Tuning a nanobody against a VapC toxin

The target was a type II toxin-antitoxin system VapC family toxin from Desulfocurvibacter africanus.

Target sequence: MASRLLLDTCALLWWFGNPGKLSAAARQAIEESDLLVSAVSGYEIALKINLGKLELSMDLGELLVAVKAYPGMRPLPVTMEHAAMAGALPFTHKDPFDRIIVAQAKVEGVKIVTSDAVFEEYGVGVVW

Starting nanobody, numbered sequentially along the chain: DVQLQESGGGSVQAGGSLTLSCTASGLISRILLMGWYRQAPGKERELIATIDAEGDIIYKDSVQGRFIITRDNTGDNTKSTVTLQMNRLKPEDTAVYYCNTLLKGLGSRTWGQGTRVTVSS

Predicted starting complex, target first:
């Protein structure tokens, strides 16, 4: 039974665009696990492109199709429970996208693939 | 681990048609997406069309209805071929067209050498 992991936005982008930036442990975990991709990562990516703050090496539509086509990877919707938990988290970190991802990981009982140690402060397992 | 062979392209007057072809060989079972990007002089590469193994297609808006991508996996499990039929070509379609594949796992994208398309008015 493969465990499930939730990718943060950077890990998702690196996996499809530049996997050499992922640690060896993160790459191995991605290859061995079922993967969740938060819908909030789709919003974050589109928003940052629109604001001129992010350049993708691939088309956003292409990325979204790739997530659906990748064996063992699936989008994770943001539920009311996810959103409510995200709003209730302690104010250790202000980034609303990260707060939603942390809340989803807690509700779903999964670890996060991320290089950002801040996620551990919320009591969520991290793979890196 | 995947090798690409491109063919087609060339010069045509506005309103004309051209066909591009790209054949992938090697570990083709790892291909998630296969298609074309293009790059005009002084511009960034942009997606033109891509198709997945199940036949789901994305086109750039400006080529939708004019360009048709098809994928043929028949008969040869060691090769996968995509074809881009480009109709009603415009001078703004002038670019180098790059076949590419997005693969599962590490080394996620392979690019072809590029095929020049020139559309004169």
């Amino acid at each position: 039974m493969a465990s499930r992991l939730l990718l943060d936005t950077c890990a998702l982008l690196w996996w499809f665009g530049n996997p050499g930036k992922l640690s060896a442990a993160a790459r191995q975990a991605i290859e061995e696990s079922d993967l969740l991709v938060s819908a909030v990562s789709g919003y974050e990516i589109a928003l940052k492109i629109n604001l001129g703050k992010l350049e993708l090496s691939m088309d956003l539509g292409e990325l979204l199709v790739a997530v659906k086509a990748y064996p063992g990877m699936r989008p994770l919707p943001v539920t009311m429970e996810h959103a409510a938990m995200a709003g209730a988290l302690p104010f250790t970190h202000k980034d609303p996208f990260d707060r939603i991802i942390v809340a989803q990981a807690k509700v779903e009982g999964v670890k996060i693939v991320t290089s950002d140690a801040v996620f551990e402060e919320y009591g969520v397992g991290v793979v890196w | 681990d995947v090798q690409l062979q491109e063919s087609g392209g060339g010069s045509v007057q506005a309103g004309g048609s051209l066909t591009l072809s790209c054949t992938a060989s090697g570990l083709i079972s790892r291909i998630l997406l296969m298609g074309w990007y293009r790059q005009a002089p002084g511009k960034e590469r942009e997606l033109i069309a891509t198709i997945d193994a199940e036949g789901d297609i994305i086109y750039k808006d400006s080529v939708q209805g004019r360009f048709i991508i098809t994928r043929d996996n028949t008969g040869d499990n060691t090769k996968s071929t995509v074809t881009l039929q480009m109709n009603r070509l415009k001078p703004e379609d002038t670019a180098v067209y790059y076949c590419n594949t997005l693969l599962k796992g590490l080394g996620s994208r392979t690019w072809g050498q590029g095929t020049r398309v020139t559309v004169s008015s």

All structures and binding changes were computed rather than measured, with each outcome reflecting how a prediction model rated that candidate's interface.

1. The first candidate carried Asp52→Arg in the nanobody's CDR2 loop, and computed binding went down. Asp52 had only grazed the target's Val65 and Ala69, and with arginine there the nanobody could not be placed reliably. A long, positive side chain may have fitted poorly so near the target's Lys68. The starting design remained the parent, the best design so far.

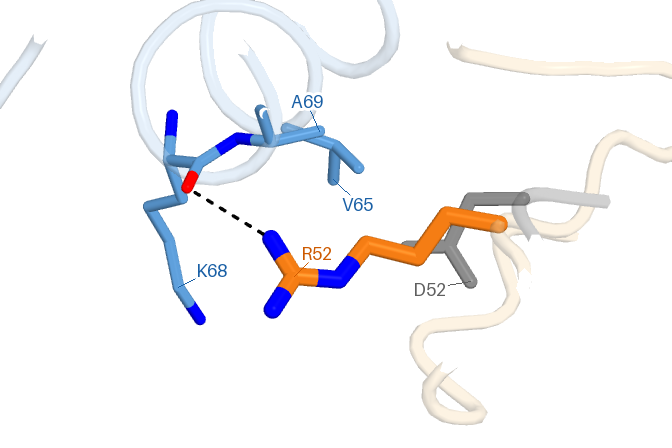
Asp52→Arg near Val65, Lys68 and Ala69, with the old side chain in gray, the new one in orange and the target's residues in blue. In every panel, a dashed line is a polar contact in that particular model; the discussion ignores those that don't recur across predictions.

2. With Arg109→Ser in CDR3, the modelled interaction got much weaker. Arg109 had formed a salt bridge with the target's Glu62, and the candidate had no dependable bound structure. Serine is short and uncharged, so losing that charge pair was the likely cause. Arg109 stayed.

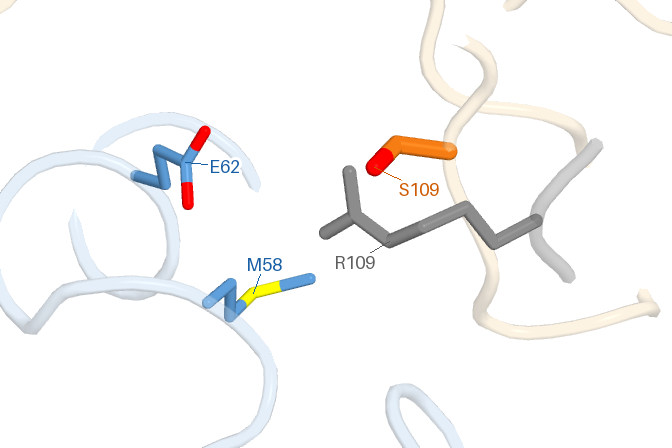
Arg109→Ser beside the target's Met58 and Glu62.

3. Gly105→Val in CDR3 left computed binding about where it was. The glycine backbone had hydrogen-bonded to the target's Tyr70, whereas valine made no lasting contact. Elsewhere, the nanobody's Leu32 settled against target Ala66 and Ala69, and its Asp52 against Ala69. These gains may have balanced the loss, and the mutation was not kept.

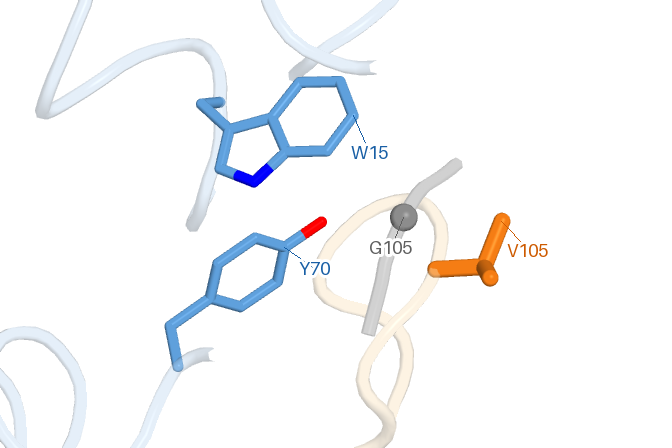
Gly105→Val with the target's Trp15 and Tyr70.

4. This candidate combined Leu102→Glu, Lys104→Met and Ser108→Leu in CDR3 and was far inferior by the score. In the parent, Leu102 rested on the target's Phe16, Lys104 lay against its Tyr70 and Pro71, and Ser108 hydrogen-bonded to the Phe16 backbone. No trustworthy complex emerged. A charge beside an aromatic ring or the lost hydroxyl could have been costly, but the effects could not be separated, and the set was dropped.

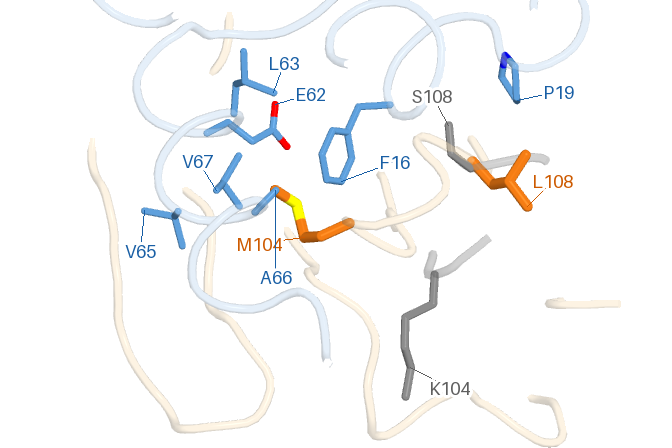
Lys104→Met and Ser108→Leu overlaid on the parent's pose, near target residues including Phe16, Pro19 and Ala66.

5. Leu32→Lys in CDR1, together with Leu102→Met and Lys104→Arg in CDR3, was expected to hurt badly. The original three residues had covered the target's Phe16, Tyr70 and Pro71, and the candidate's placement was too uncertain to assign new contacts. That largely nonpolar surface may have been a poor home for a new lysine, though any of the three could have contributed. None was retained.

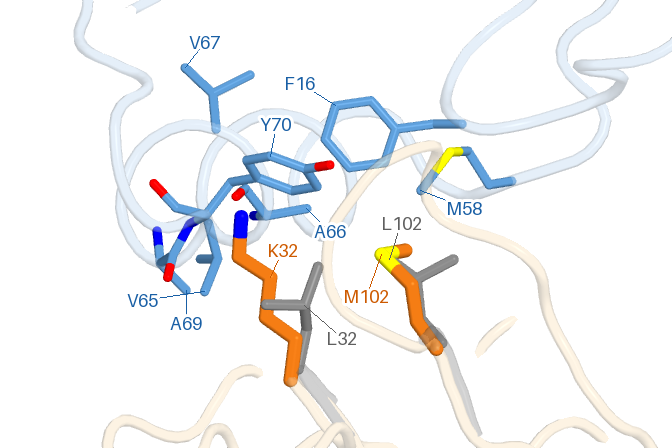
Leu102→Met and Leu32→Lys superimposed on the parent's pose, with target residues including Phe16, Ala66 and Tyr70.

6. After Asn100→Val in CDR3, computed binding fell sharply. Asn100 had only brushed the target's Glu62, yet the valine version had no convincing binding mode. So light a contact did not explain the drop. Perhaps asparagine supported the loop's shape or the polar surroundings of Glu62. The parent was unchanged.

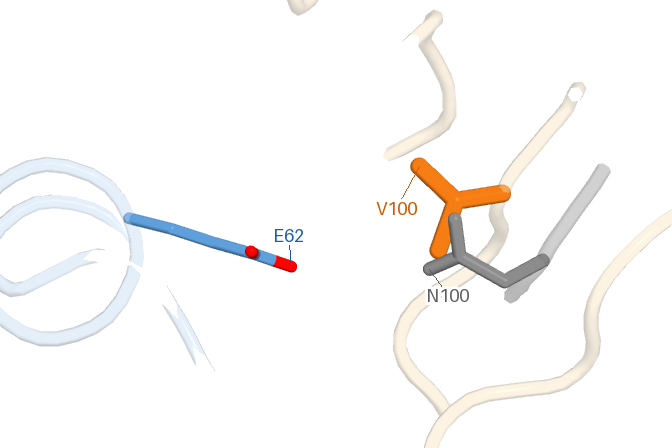
Asn100→Val next to the target's Glu62.

7. Pairing Leu33→Phe in CDR1 with Gly107→Asn in CDR3 made the modelled interaction much weaker. Leu33 had nestled against the target's Glu62 and Ala66, while Gly107 hardly reached its Pro19. The model could not settle on a complex. The larger ring may have crowded the target helix, or losing glycine may have strained CDR3. Both mutations were discarded.

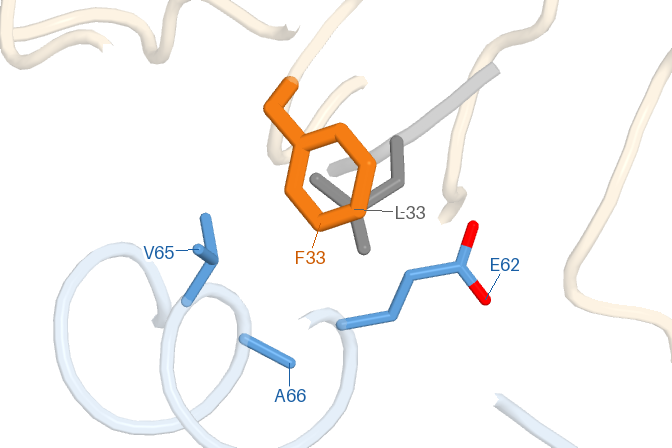
Leu33→Phe facing the target's Glu62, Val65 and Ala66.

8. Leu102→Pro in CDR3 was far inferior to the parent by the score. Leucine had supplied a hydrophobic contact with the target's Phe16, and the proline candidate's position was uncertain. Proline has less reach and restricts the backbone, so it plausibly disturbed both the contact and the loop's path. Leu102 remained.

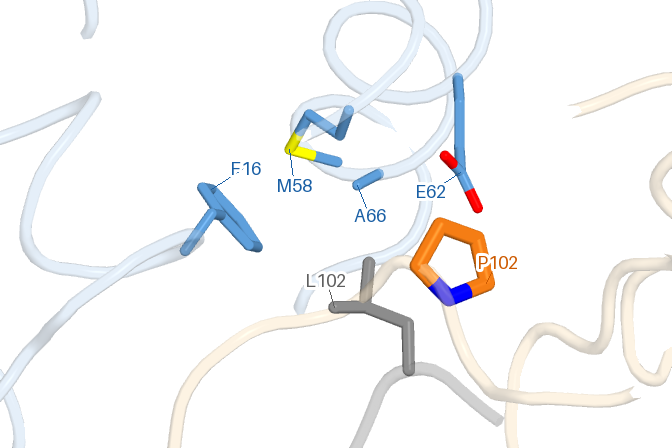
Leu102→Pro laid onto the parent's pose, with the target's Phe16, Met58, Glu62 and Ala66.

9. The single mutation Leu32→Met in CDR1 sent computed binding steeply down. Leu32 had leaned on the target's Tyr70, and no reliable arrangement was found with methionine. Both side chains are hydrophobic and similar in size, which suggested that leucine's branched shape mattered, either against the target or within its own loop. Leucine was kept.

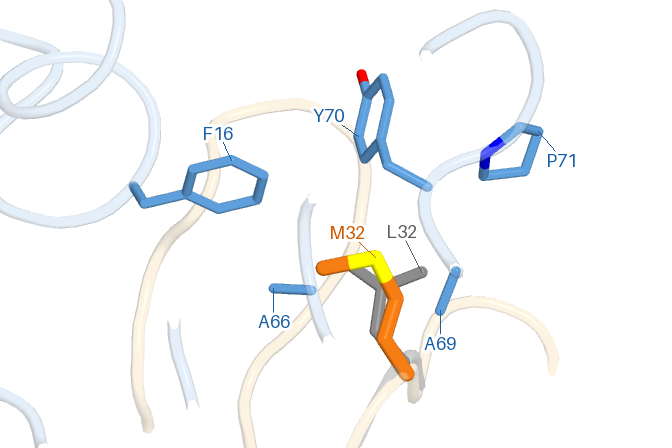
Leu32→Met among the target's Phe16, Ala66, Ala69, Tyr70 and Pro71.

10. Two neighboring CDR1 mutations, Leu32→Ile and Leu33→Arg, were expected to hurt a great deal. Leu32 had touched the target's Tyr70, and Leu33 its Glu62 and Ala66. Arginine could in principle pair with Glu62, but there was no credible complex to show it. Its bulk or the shifted branch of isoleucine may have spoiled the fit, and neither went forward.

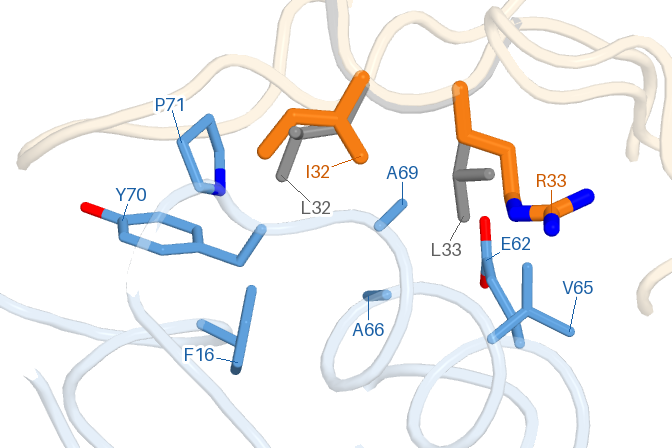
Leu33→Arg and Leu32→Ile overlaid on the parent's pose, near target residues including Glu62, Ala66 and Tyr70.

11. With Leu33→Ile alone, the modelled interaction became far weaker. Leucine's fit against the target's Glu62 and Ala66 gave way to an uncertain placement. Isoleucine has the same atoms but branches closer to the backbone, so this position apparently needed a particular shape as well as a nonpolar side chain. The starting design was still the parent.

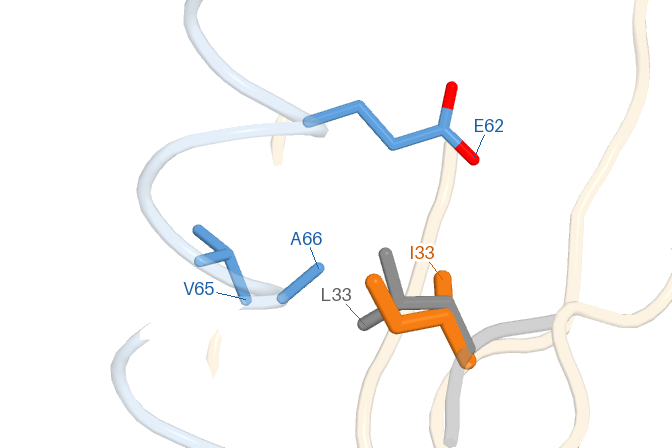
Leu33→Ile alongside the target's Glu62, Val65 and Ala66.

12. Lys104→Ile in CDR3 raised computed binding. Isoleucine lay against the target's Tyr70 and Pro71, as lysine had. The nanobody's Leu32 also gained contacts with target Ala66 and Ala69, and its Asp52 with Ala69. The two target rings probably favored a compact hydrocarbon over a flexible chain ending in a charge. This candidate became the parent.

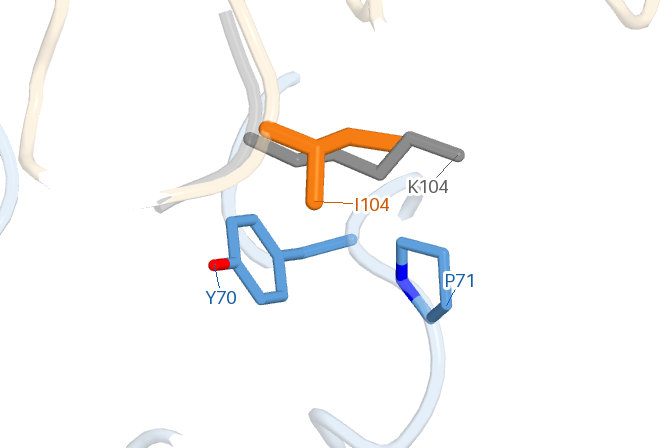
Lys104→Ile against the target's Tyr70 and Pro71.

13. Glu54→Asp and Ile58→Leu in CDR2, plus Leu102→Tyr in CDR3, came out about level with the parent by the score. Position 54 still had no consistent contact, and Leu58 met the target's Gly61 and Val65 as isoleucine had. Tyr102 kept the contact with target Phe16, hydrogen-bonded to its backbone and reached target Met58. The nanobody's Asp52 gained target Val65, and its Glu44 no longer sat near the like-charged target Glu55, but Gly105 lost its hydrogen bond to target Tyr70. The added contacts brought no clear net gain, so the parent stayed.

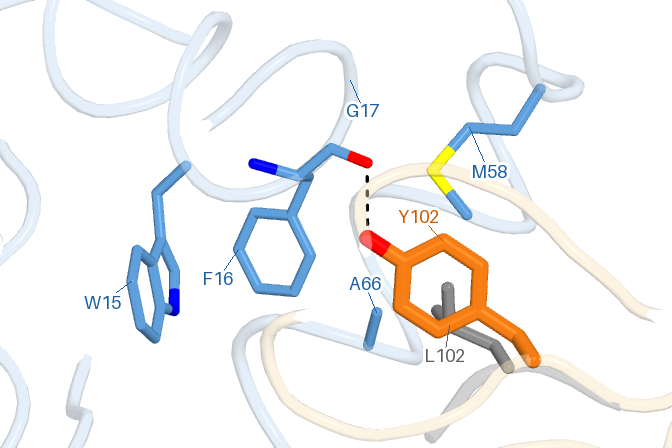
Leu102→Tyr with target residues including Trp15, Phe16 and Met58.

14. On its own, Ile58→Leu made the modelled interaction stronger. The side chain sat against the target's Gly61 and Val65 both before and after, so the contacts offered no explanation. Leucine may have fitted better over the shallow spot that glycine leaves on a helix. The result also hinted that the other mutations in candidate 13 had offset this benefit. Leu58 joined Ile104 in the parent.

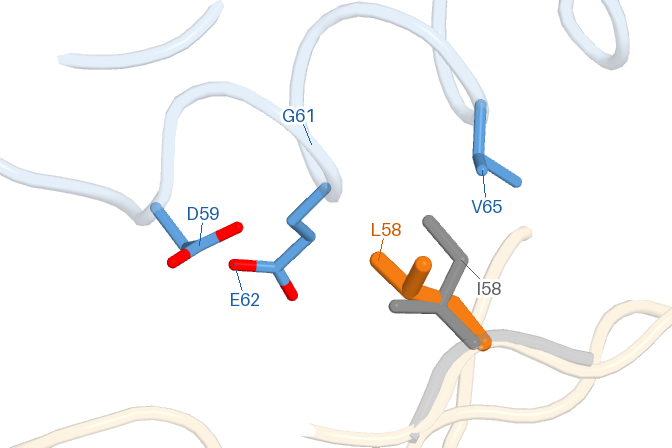
Ile58→Leu beside the target's Asp59, Gly61, Glu62 and Val65.

15. The CDR2 trio Asp52→Ser, Ala53→Ser and Glu54→Asp was expected to help. Asp52 had pressed on the target's Ala69, whereas Ser52 only skimmed Val65 and Ala69. Positions 53 and 54 had made no regular contact, but Ser53 now brushed Ala69 and Asp54 rested against it. Shorter side chains at 52 and 54 may have let the loop sit more comfortably, though no single mutation could be credited. All three were carried forward.

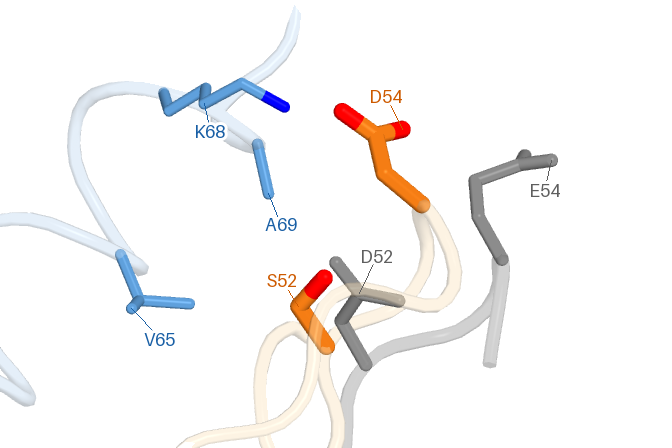
Asp52→Ser and Glu54→Asp near the target's Val65, Lys68 and Ala69.

16. With Asp54→Gly in CDR2 and Ile104→Pro in CDR3, computed binding went up. Gly54 gave up the contact with target Ala69. Position 104 kept the target's Tyr70 but exchanged Pro71 for Trp15 and Phe16. The nanobody's Gly105 switched its backbone hydrogen bond from Tyr70 to the Trp15 backbone, its Leu106 left target Pro19, and its Arg30 gained a salt bridge with target Glu31. Proline often sits well against aromatic rings and may also have steadied the loop, although its effect was not isolated from that of Gly54. The pair entered the parent.

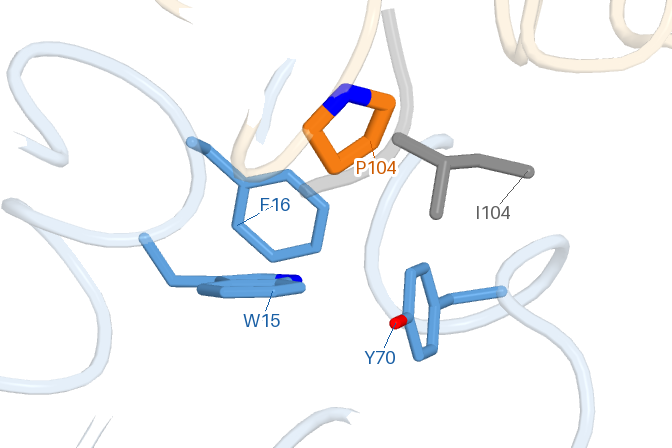
Ile104→Pro with the target's Trp15, Phe16 and Tyr70, the earlier nanobody laid onto the new pose.

17. Gly105→Arg in CDR3 was inferior by the score. Glycine's backbone hydrogen bond with the target's Trp15 was replaced by side-chain contact and a salt bridge with its Glu31, while the nanobody's Arg30 lost its own bridge to that residue. The new arginine seemed merely to take over an existing partner at the price of a backbone bond. Gly105 was retained.

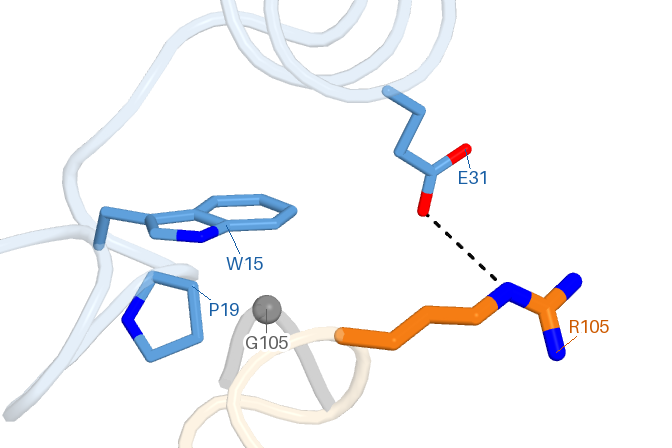
Gly105→Arg near the target's Trp15, Pro19 and Glu31.

The best design overall was candidate 16, which had a confidently predicted interface and was far superior to the start by the score. Its net mutations were Asp52→Ser, Ala53→Ser, Glu54→Gly, Ile58→Leu and Lys104→Pro.

Final nanobody: DVQLQESGGGSVQAGGSLTLSCTASGLISRILLMGWYRQAPGKERELIATISSGGDILYKDSVQGRFIITRDNTGDNTKSTVTLQMNRLKPEDTAVYYCNTLLPGLGSRTWGQGTRVTVSS

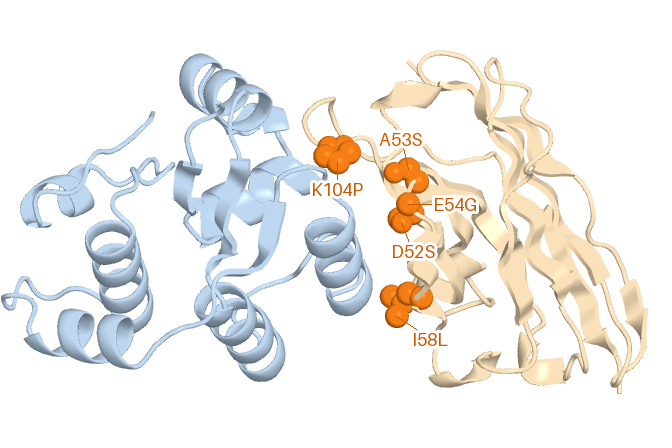
The whole final complex, with the target in pale blue, the nanobody in pale orange and side chains that differ from the start as orange spheres.

Against this target, the predictions favored closely fitted leucines along the helix running from Gly61 to Ala69. The nanobody's Leu32 covered Ala66, Ala69 and the adjoining Tyr70, Leu33 covered Glu62 and Ala66, and Leu58 covered Gly61 and Val65. The target's Glu62 also took a salt bridge from Arg109, a hydrogen bond from framework Tyr37 and contact from framework Leu47. Further charge pairs joined nanobody Arg30 to target Glu31 and nanobody Asp56 to target Lys68.

At the target's aromatic patch of Trp15, Phe16 and Tyr70, the predictions favored a compact nonpolar residue at nanobody position 104, followed by glycine offering a backbone hydrogen bond. Small residues at 52 to 54 also fared well, though only tested in combinations. The mutations predicted to hurt on their own, and so the clearest ones to avoid, were arginine at 52 or 105, serine at 109, valine at 100, proline at 102, and even the mild-looking methionine at 32 and isoleucine at 33.